The target is the RTX toxin-activating lysine-acyltransferase of Elstera cyanobacteriorum.

Target sequence: MTTPSDQQAPQTAQQTVAGTMGEICWLMSQSPAHKHLFMADLDWFVAPALLLGTYRIFRDPQKPIGVALWGKVSPEVRERLNGGILRLHPAEWNSGEIVRLIDLVAPFGHTDAMIADLKSVVPGIEIGGQES

Starting binder sequence: SPEIEAVLLLIEMLIRGLFGWDYPDEDYYPDYELDYNEDTIKLKLTLEGEEKVFDLDPNSPNFQDDLREIREFIIRVWRARR

The predicted pose of the binder on its target:
Amino acid sequence: MTTPSDQQAPQTAQQTVAGTMGEICWLMSQSPAHKHLFMADLDWFVAPALLLGTYRIFRDPQKPIGVALWGKVSPEVRERLNGGILRLHPAEWNSGEIVRLIDLVAPFGHTDAMIADLKSVVPGIEIGGQES
Amino acid sequence: SPEIEAVLLLIEMLIRGLFGWDYPDEDYYPDYELDYNEDTIKLKLTLEGEEKVFDLDPNSPNFQDDLREIREFIIRVWRARR
């Protein structure tokens, strides 16, 4: 949360592309499942969501605590995601009409609250295989 | 501006992700032309002989739409070459 001078807020690190990339990379570095990715993997895993705007960073008062990345995918892509495939071709992130969570990076927990918030903000989003 | 440099990075990442996925031994480079005015930037992007101009304003509520349009242009050019 920033001060009352927030007419400059659109250029803060929390709202900028560069700041968002940095926070996502930091979250991934805290995640056992994601810390094995190479920097080059950002080309297919993170960049598509940033250009599409299909991401949401979750925060506590001091820091980011998670990020959801989603796409609008075809039934074939949904089946691959349901089967546990993480790696999509960059063009597949908007391959169809199914709004589908691709990954939730939540190294500090709070997954249920993040999913509930995500459902309230992204109507019709499919979480993928399990809920709760 | 640092925000426009971040956008250029995203463009390069997408191009690498699209073309590098199918053609890992080839390098693809777009051409950029930037024209900076007070609070806006005109970006002329040329890729595979196709070009499009984008009016970017990082402070605009339309900025995310502009990023999406850049993505759609790049993907359209990539599909046309396949």

All structures and effects described here are a structural model's predictions, unverified by experiment.

Q: Binder L18, in helix 1, rests on target P90, and binder L67, in helix 2, on target L51. What do the mutations L18->R and L67->A do to the starting design?

A: They bring a large predicted loss, so the starting design remains the baseline. The binder shifts, R18 only grazes target A91, and E3 lets go of target V17, although A67 still meets target L51. Giving up hydrophobic bulk at both sites may unsettle the fit.

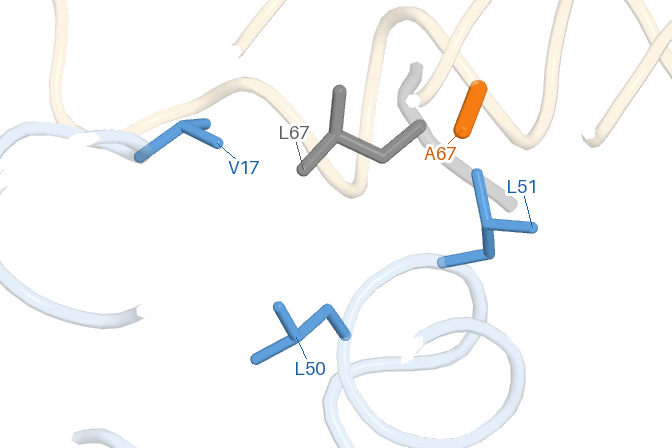
L67->A near target V17, L50 and L51, with the old side chain gray, the new one orange and target residues blue. Throughout, dashed lines are the polar contacts of just the one model drawn; some don't hold up in repeat predictions, and the text doesn't count them.

Q: Binder M13 nestles among target M21, L42, D43 and A47, while binder F63 brushes target V17. How does a variant with M13->Y and F63->L fare?

A: It is less likely to bind, by the model, and is dropped. Y13 keeps methionine's partners and adds a hydrogen bond to the backbone of target M39, and L63 still brushes V17. However, binder W78 leaves target H89 and A91. A rigid ring may fit less easily than flexible methionine.

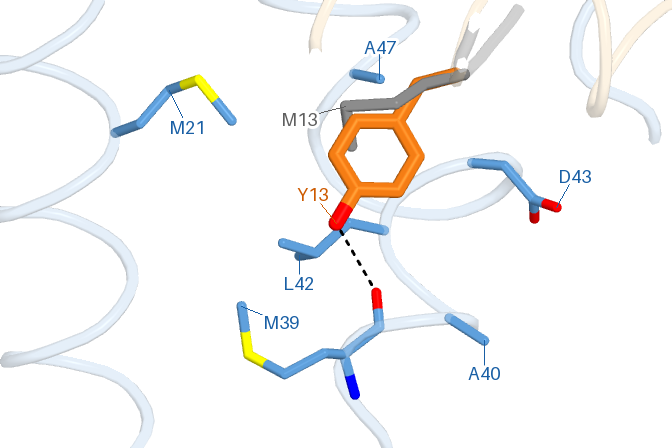
M13->Y with target M21, M39, L42, D43 and A47.

Q: Binder Y29 is a loop residue with no lasting hold on the target. Binder R71 lies against target L51 and L52 and hydrogen-bonds to N94 and the P90 backbone. What follows from Y29->D and R71->L?

A: The predicted gain is large, and both mutations enter the baseline. L71 gives up the hydrogen bonds but fits against target P48, L51, L52 and N94, while D29 makes no lasting contact. This mostly hydrophobic patch probably prefers an uncharged partner, though D29 could contribute indirectly.

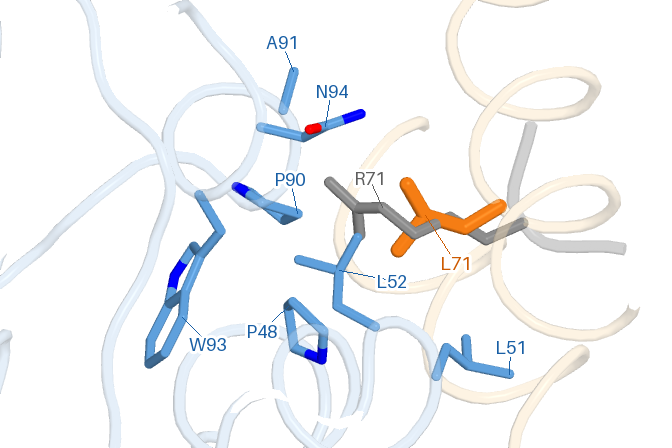
R71->L among target P48, L51, L52, P90 and N94.

Q: Binder P2 has no stable target contact, and binder L71 now touches target P48, L51, L52 and N94. What happens with P2->V and L71->Y?

A: The pair is predicted to boost binding and joins D29 in the baseline. Y71 contacts target P48, L52 and N94 and restores a hydrogen bond to the P90 backbone. V2 grazes target A18, and nearby binder E3, A6 and V7 gain contacts with target V17 or A18. Tyrosine's nonpolar ring and polar tip seem well suited here, but valine may also help helix 1 settle.

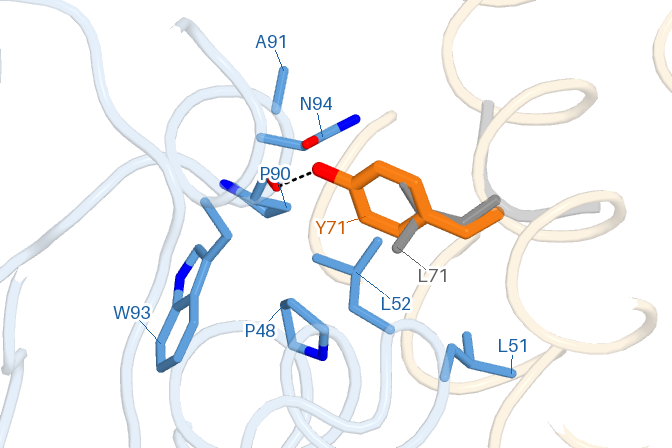
L71->Y among target P48, L52, P90 and N94.

Q: Binder R68 hydrogen-bonds to the backbone of target L51 and L52, and binder Y71 to that of P90. What is the effect of R68->Y with Y71->W?

A: It is predicted to be deleterious, so the baseline stays. W71 spreads onto target L51 and A91, and Y68 hydrogen-bonds to N94, but the bonds from these positions to the target backbone disappear. The extra aromatic surface apparently does not make up for them.

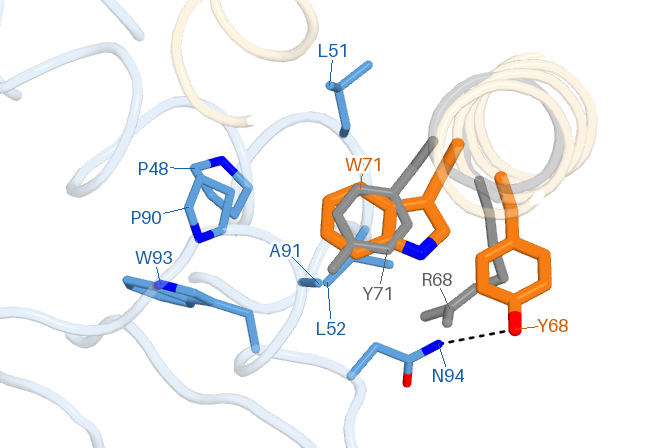
Y71->W and R68->Y near target L51, L52, P90, A91 and N94.

Q: Binder E3 touches target T16 and V17 and hydrogen-bonds to the backbone of V17 and A18. Binder M13 sits between target M21, L42, D43 and A47. How do E3->K and M13->Y fare together?

A: They are predicted to diminish binding sharply and are discarded. K3 retains only target T16, Y13 misses A47, and binder R16 loses its salt bridge to target D43. Glutamate can accept hydrogen bonds from backbone NH groups and lysine's side chain cannot, which may compound a poor fit at position 13.

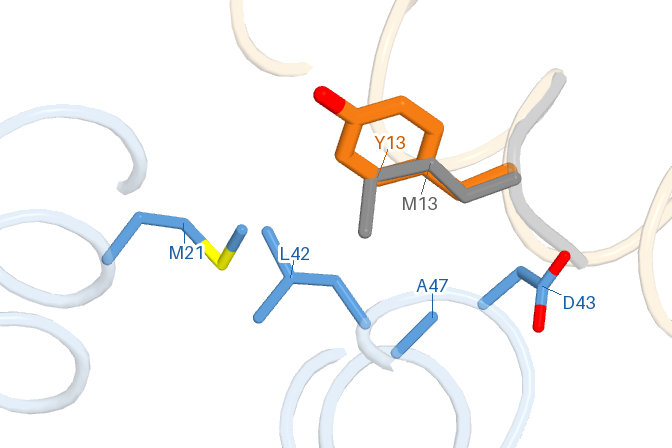
M13->Y with target M21, L42, D43 and A47.

Q: Binder D65 and F73, both in helix 2, have no regular contact with the target. What comes of D65->K and F73->W?

A: The pair is predicted to be neutral, and the baseline is kept. Neither new residue engages the target, which probably explains why a reversed charge and a larger ring are tolerated.

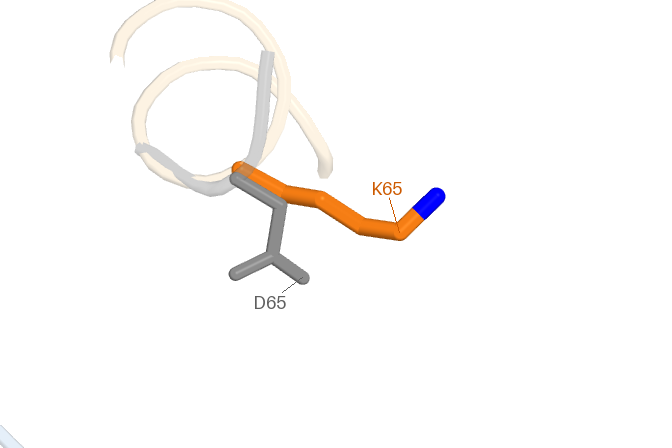
D65->K, with no target residue close enough to draw.

Q: Binder N62, like F73, lies in helix 2 without a persistent target contact. What if N62->D accompanies F73->W?

A: By the model, this variant is about as likely to bind as the baseline, which stays. Binder Y71 picks up target L51, but both mutated residues remain off the interface, where they seem to matter little.

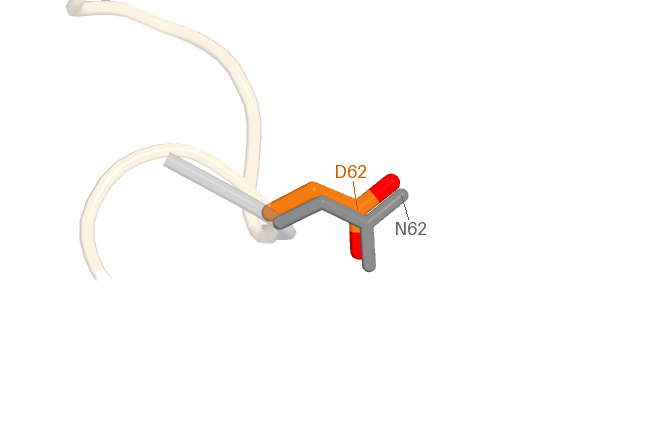
N62->D, with no target residue near enough to show.

Q: Binder L67 leans on target L51, and binder R68 touches L52 and hydrogen-bonds to the backbone of both leucines. What do L67->R and R68->Q do?

A: Predicted binding is essentially unchanged, and neither is adopted. R67 touches target V17 and L51 and hydrogen-bonds to the L50 backbone. Q68 keeps the backbone-to-backbone bond with L51, while binder Q64 takes over bonding to L52. Long polar side chains may work here because their stems cover the leucines while their tips stay free to hydrogen-bond.

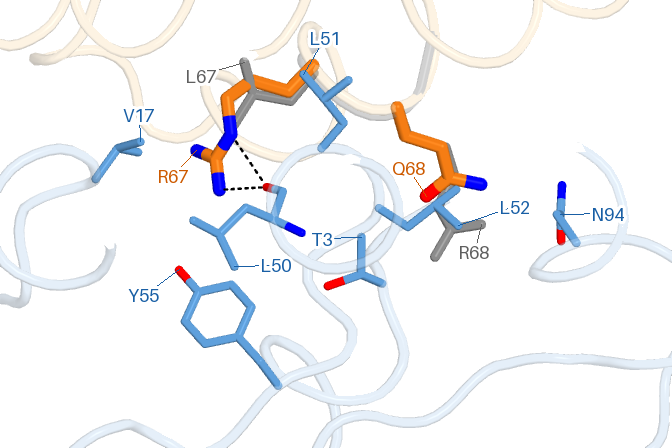
R68->Q and L67->R near target V17, L50, L51 and L52.

Q: Binder L14 contacts target L51, and binder R16 forms a salt bridge with target D43. What is the result of L14->E and R16->M?

A: The result is a predicted loss, and the baseline holds. E14 still meets L51, but brings a charge to a hydrophobic neighbour. M16 only skims D43 and cannot form the salt bridge. Either change could account for the loss.

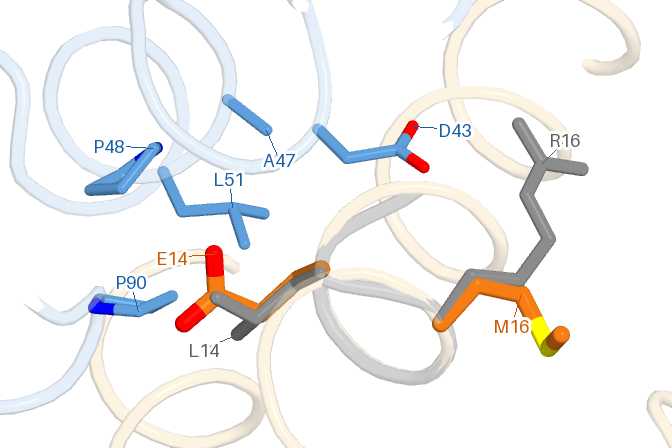
L14->E and R16->M near target D43 and L51.

Q: With binder R16 paired to target D43 and binder L18 resting on target P90, how does a variant with R16->V and L18->K compare?

A: It is less likely to bind, by the model, and is set aside. V16 loses touch with the target, and K18 instead hydrogen-bonds to D43 through its backbone. Binder F19 moves onto target H89 and P90 as binder W21 leaves W44 and P90. The rearrangement seems a poor substitute for the salt bridge and the leucine contact.

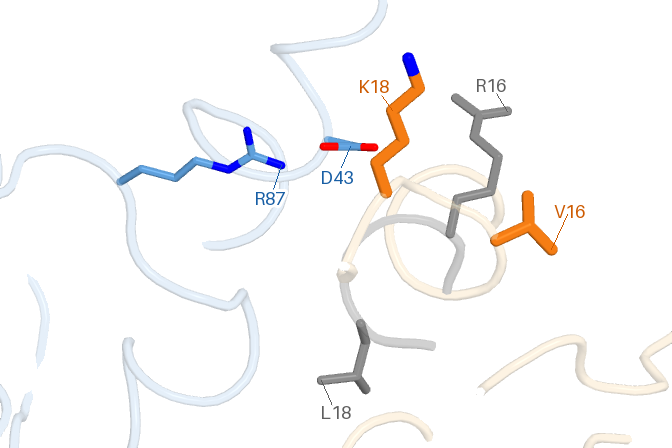
L18->K and R16->V with target D43 and R87, the old binder laid onto the new pose.

Q: Binder G17 lies just within reach of target D43 and P90, while binder Y71 contacts P48, L52 and N94 and bonds to the P90 backbone. What about G17->R with Y71->L?

A: These mutations are predicted to diminish binding and are not kept. R17 contacts target W44 and P90 and forms a salt bridge with D43, but comes close to the positive target R87. L71 lacks the P90 hydrogen bond, and binder E3 and A6 lose their hold on target A18. Repulsion and the missing bonds may outweigh the new salt bridge.

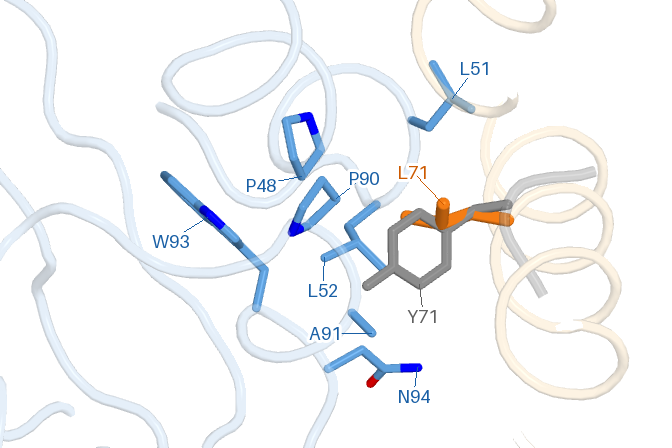
Y71->L among target P48, L51, L52 and P90.

Q: Binder E72 only brushes target N94, and binder I74 has no lasting target contact. What do E72->K and I74->A change?

A: The predicted effect is neutral, so the baseline carries on. Neither new residue holds on to the target, suggesting that the light touch on N94 contributes little.

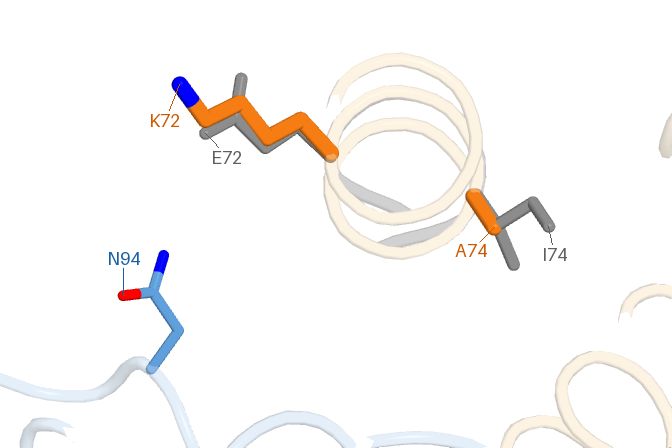
E72->K and I74->A near target N94.

Q: Binder M13 adjoins target M21, L42, D43 and A47, and binder R68 bonds to the backbone of target L51 and L52. What happens with M13->E and R68->M?

A: The variant shows a predicted loss and is dropped. E13 leaves target M21 and A47 and sits near the like-charged D43, whose salt bridge with binder R16 breaks. M68 keeps the L51 backbone bond but loses the one to L52. An acid beside D43 is a plausible cause, though it is not tested alone.

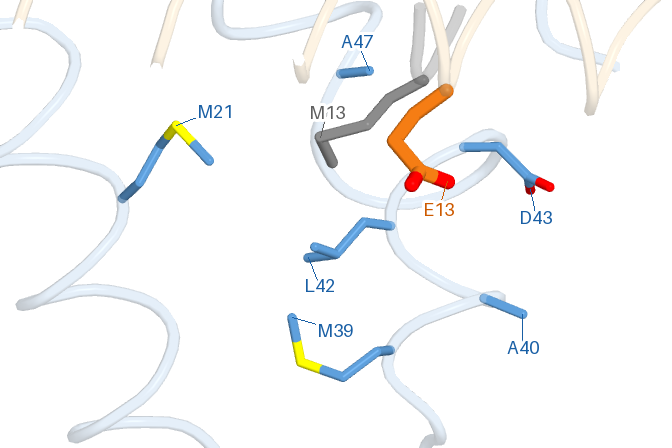
M13->E with target M21, L42, D43 and A47.

Q: Binder V7 touches target V17, and binder R16 pairs with target D43. How do V7->A and R16->W affect binding?

A: They are predicted to be deleterious, leaving the baseline in place. A7 scarcely reaches V17, and W16 merely grazes D43. Like methionine and valine, tryptophan offers the aspartate no positive charge, which may be the shared problem.

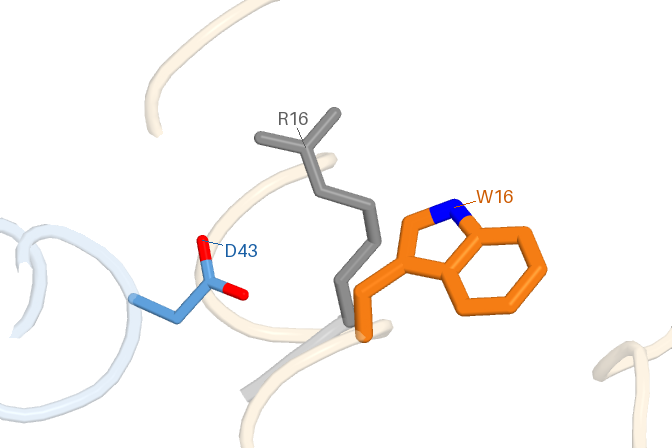
R16->W beside target D43.

Q: Binder E3 hydrogen-bonds to the backbone of target V17 and A18, and binder R68 to that of L51 and L52. What follows from E3->L and R68->V?

A: Binding becomes less likely, by the model, and neither mutation is retained. L3 only brushes target T16 and V17, and V68 touches L52. Both positions lose their hydrogen bonds, and binder L9 and L10 leave target M21. Nonpolar contact seems insufficient where the target exposes its backbone.

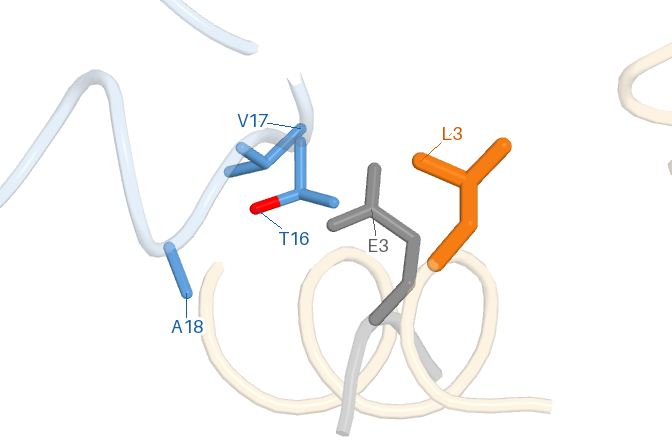
E3->L near target T16, V17 and A18.

Q: Binder L10 is surrounded by target V17, M21, A47, L50 and L51, and binder Y71 lies by P48, L52, P90 and N94. What do L10->F and Y71->R produce?

A: They produce a large predicted loss and are discarded. The model cannot place this binder reliably, so its contacts offer no explanation. Phenylalanine may crowd the site that leucine fills, and arginine returns a charge to a largely hydrophobic patch.

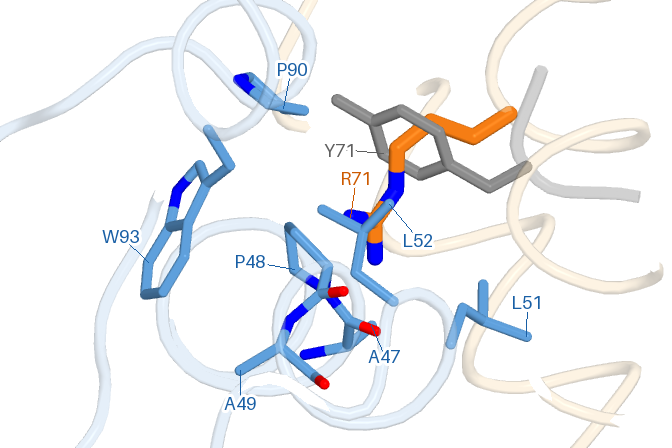
Y71->R near target P48, L51, L52 and P90, the variant laid onto the earlier design's pose.

Q: Binder V7 meets target V17, and binder I75 meets target A91. What is the effect of V7->A with I75->V?

A: It is predicted to be neutral, and the baseline stays. A7 has only a faint contact with V17, while V75 still reaches A91. Since V7->A is tolerated here, R16->W is the likelier cause of the loss in their shared variant.

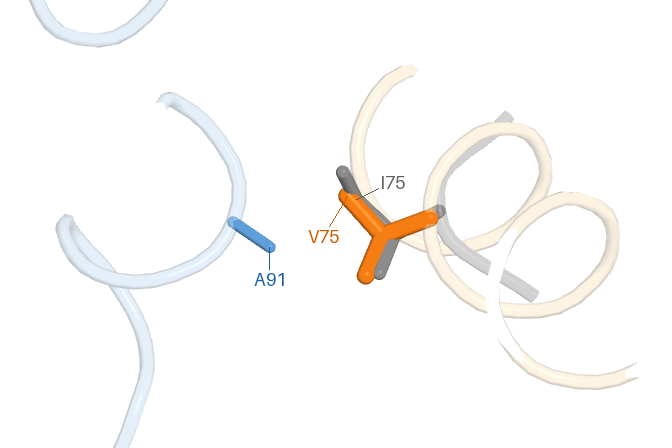
I75->V beside target A91.

The best design overall carries P2->V, Y29->D and R71->Y. It has a confidently modelled interface and a large predicted gain over the start.

Final binder sequence: SVEIEAVLLLIEMLIRGLFGWDYPDEDYDPDYELDYNEDTIKLKLTLEGEEKVFDLDPNSPNFQDDLREIYEFIIRVWRARR

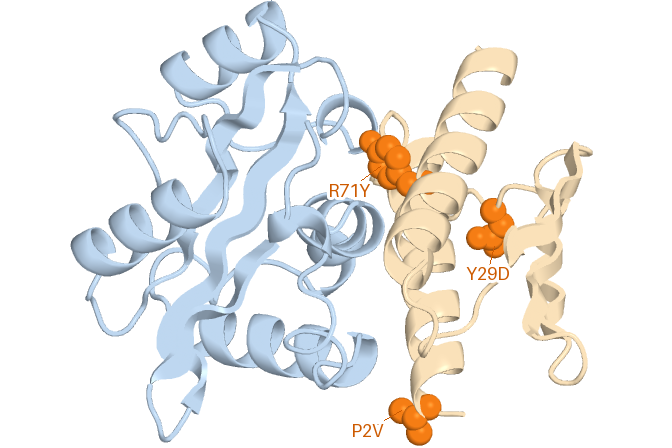
The whole final complex, with the target pale blue, the binder pale orange and side chains that differ from the start as orange spheres.

The predictions favor a hydrophobic core edged with well-placed polar groups, although paired mutations leave individual contributions uncertain. Binder L10, M13 and L14 cover the surface formed by target V17, M21, L42, A47, L50 and L51, while binder L18 and W21 hold the region around target P90. Position 71 appears to want an uncharged side chain against target P48 and L52, preferably tyrosine, which also bonds to the P90 backbone.

At the edges, the model favors binder E3 for the backbone of target V17 and A18, and binder R16 for target D43. Position 67 seems to need enough length to cover target L51, and position 68 a long polar side chain beside L52. Binder positions 62, 65 and 72 to 74 tolerate the changes tried, as do 7 and 75 with smaller side chains.

The predictions argue against aromatic rings at binder positions 10 and 13, acids at 13 and 14, positive charges at 17, 18 and 71, and replacing E3 or R16 with residues that cannot make their polar bonds.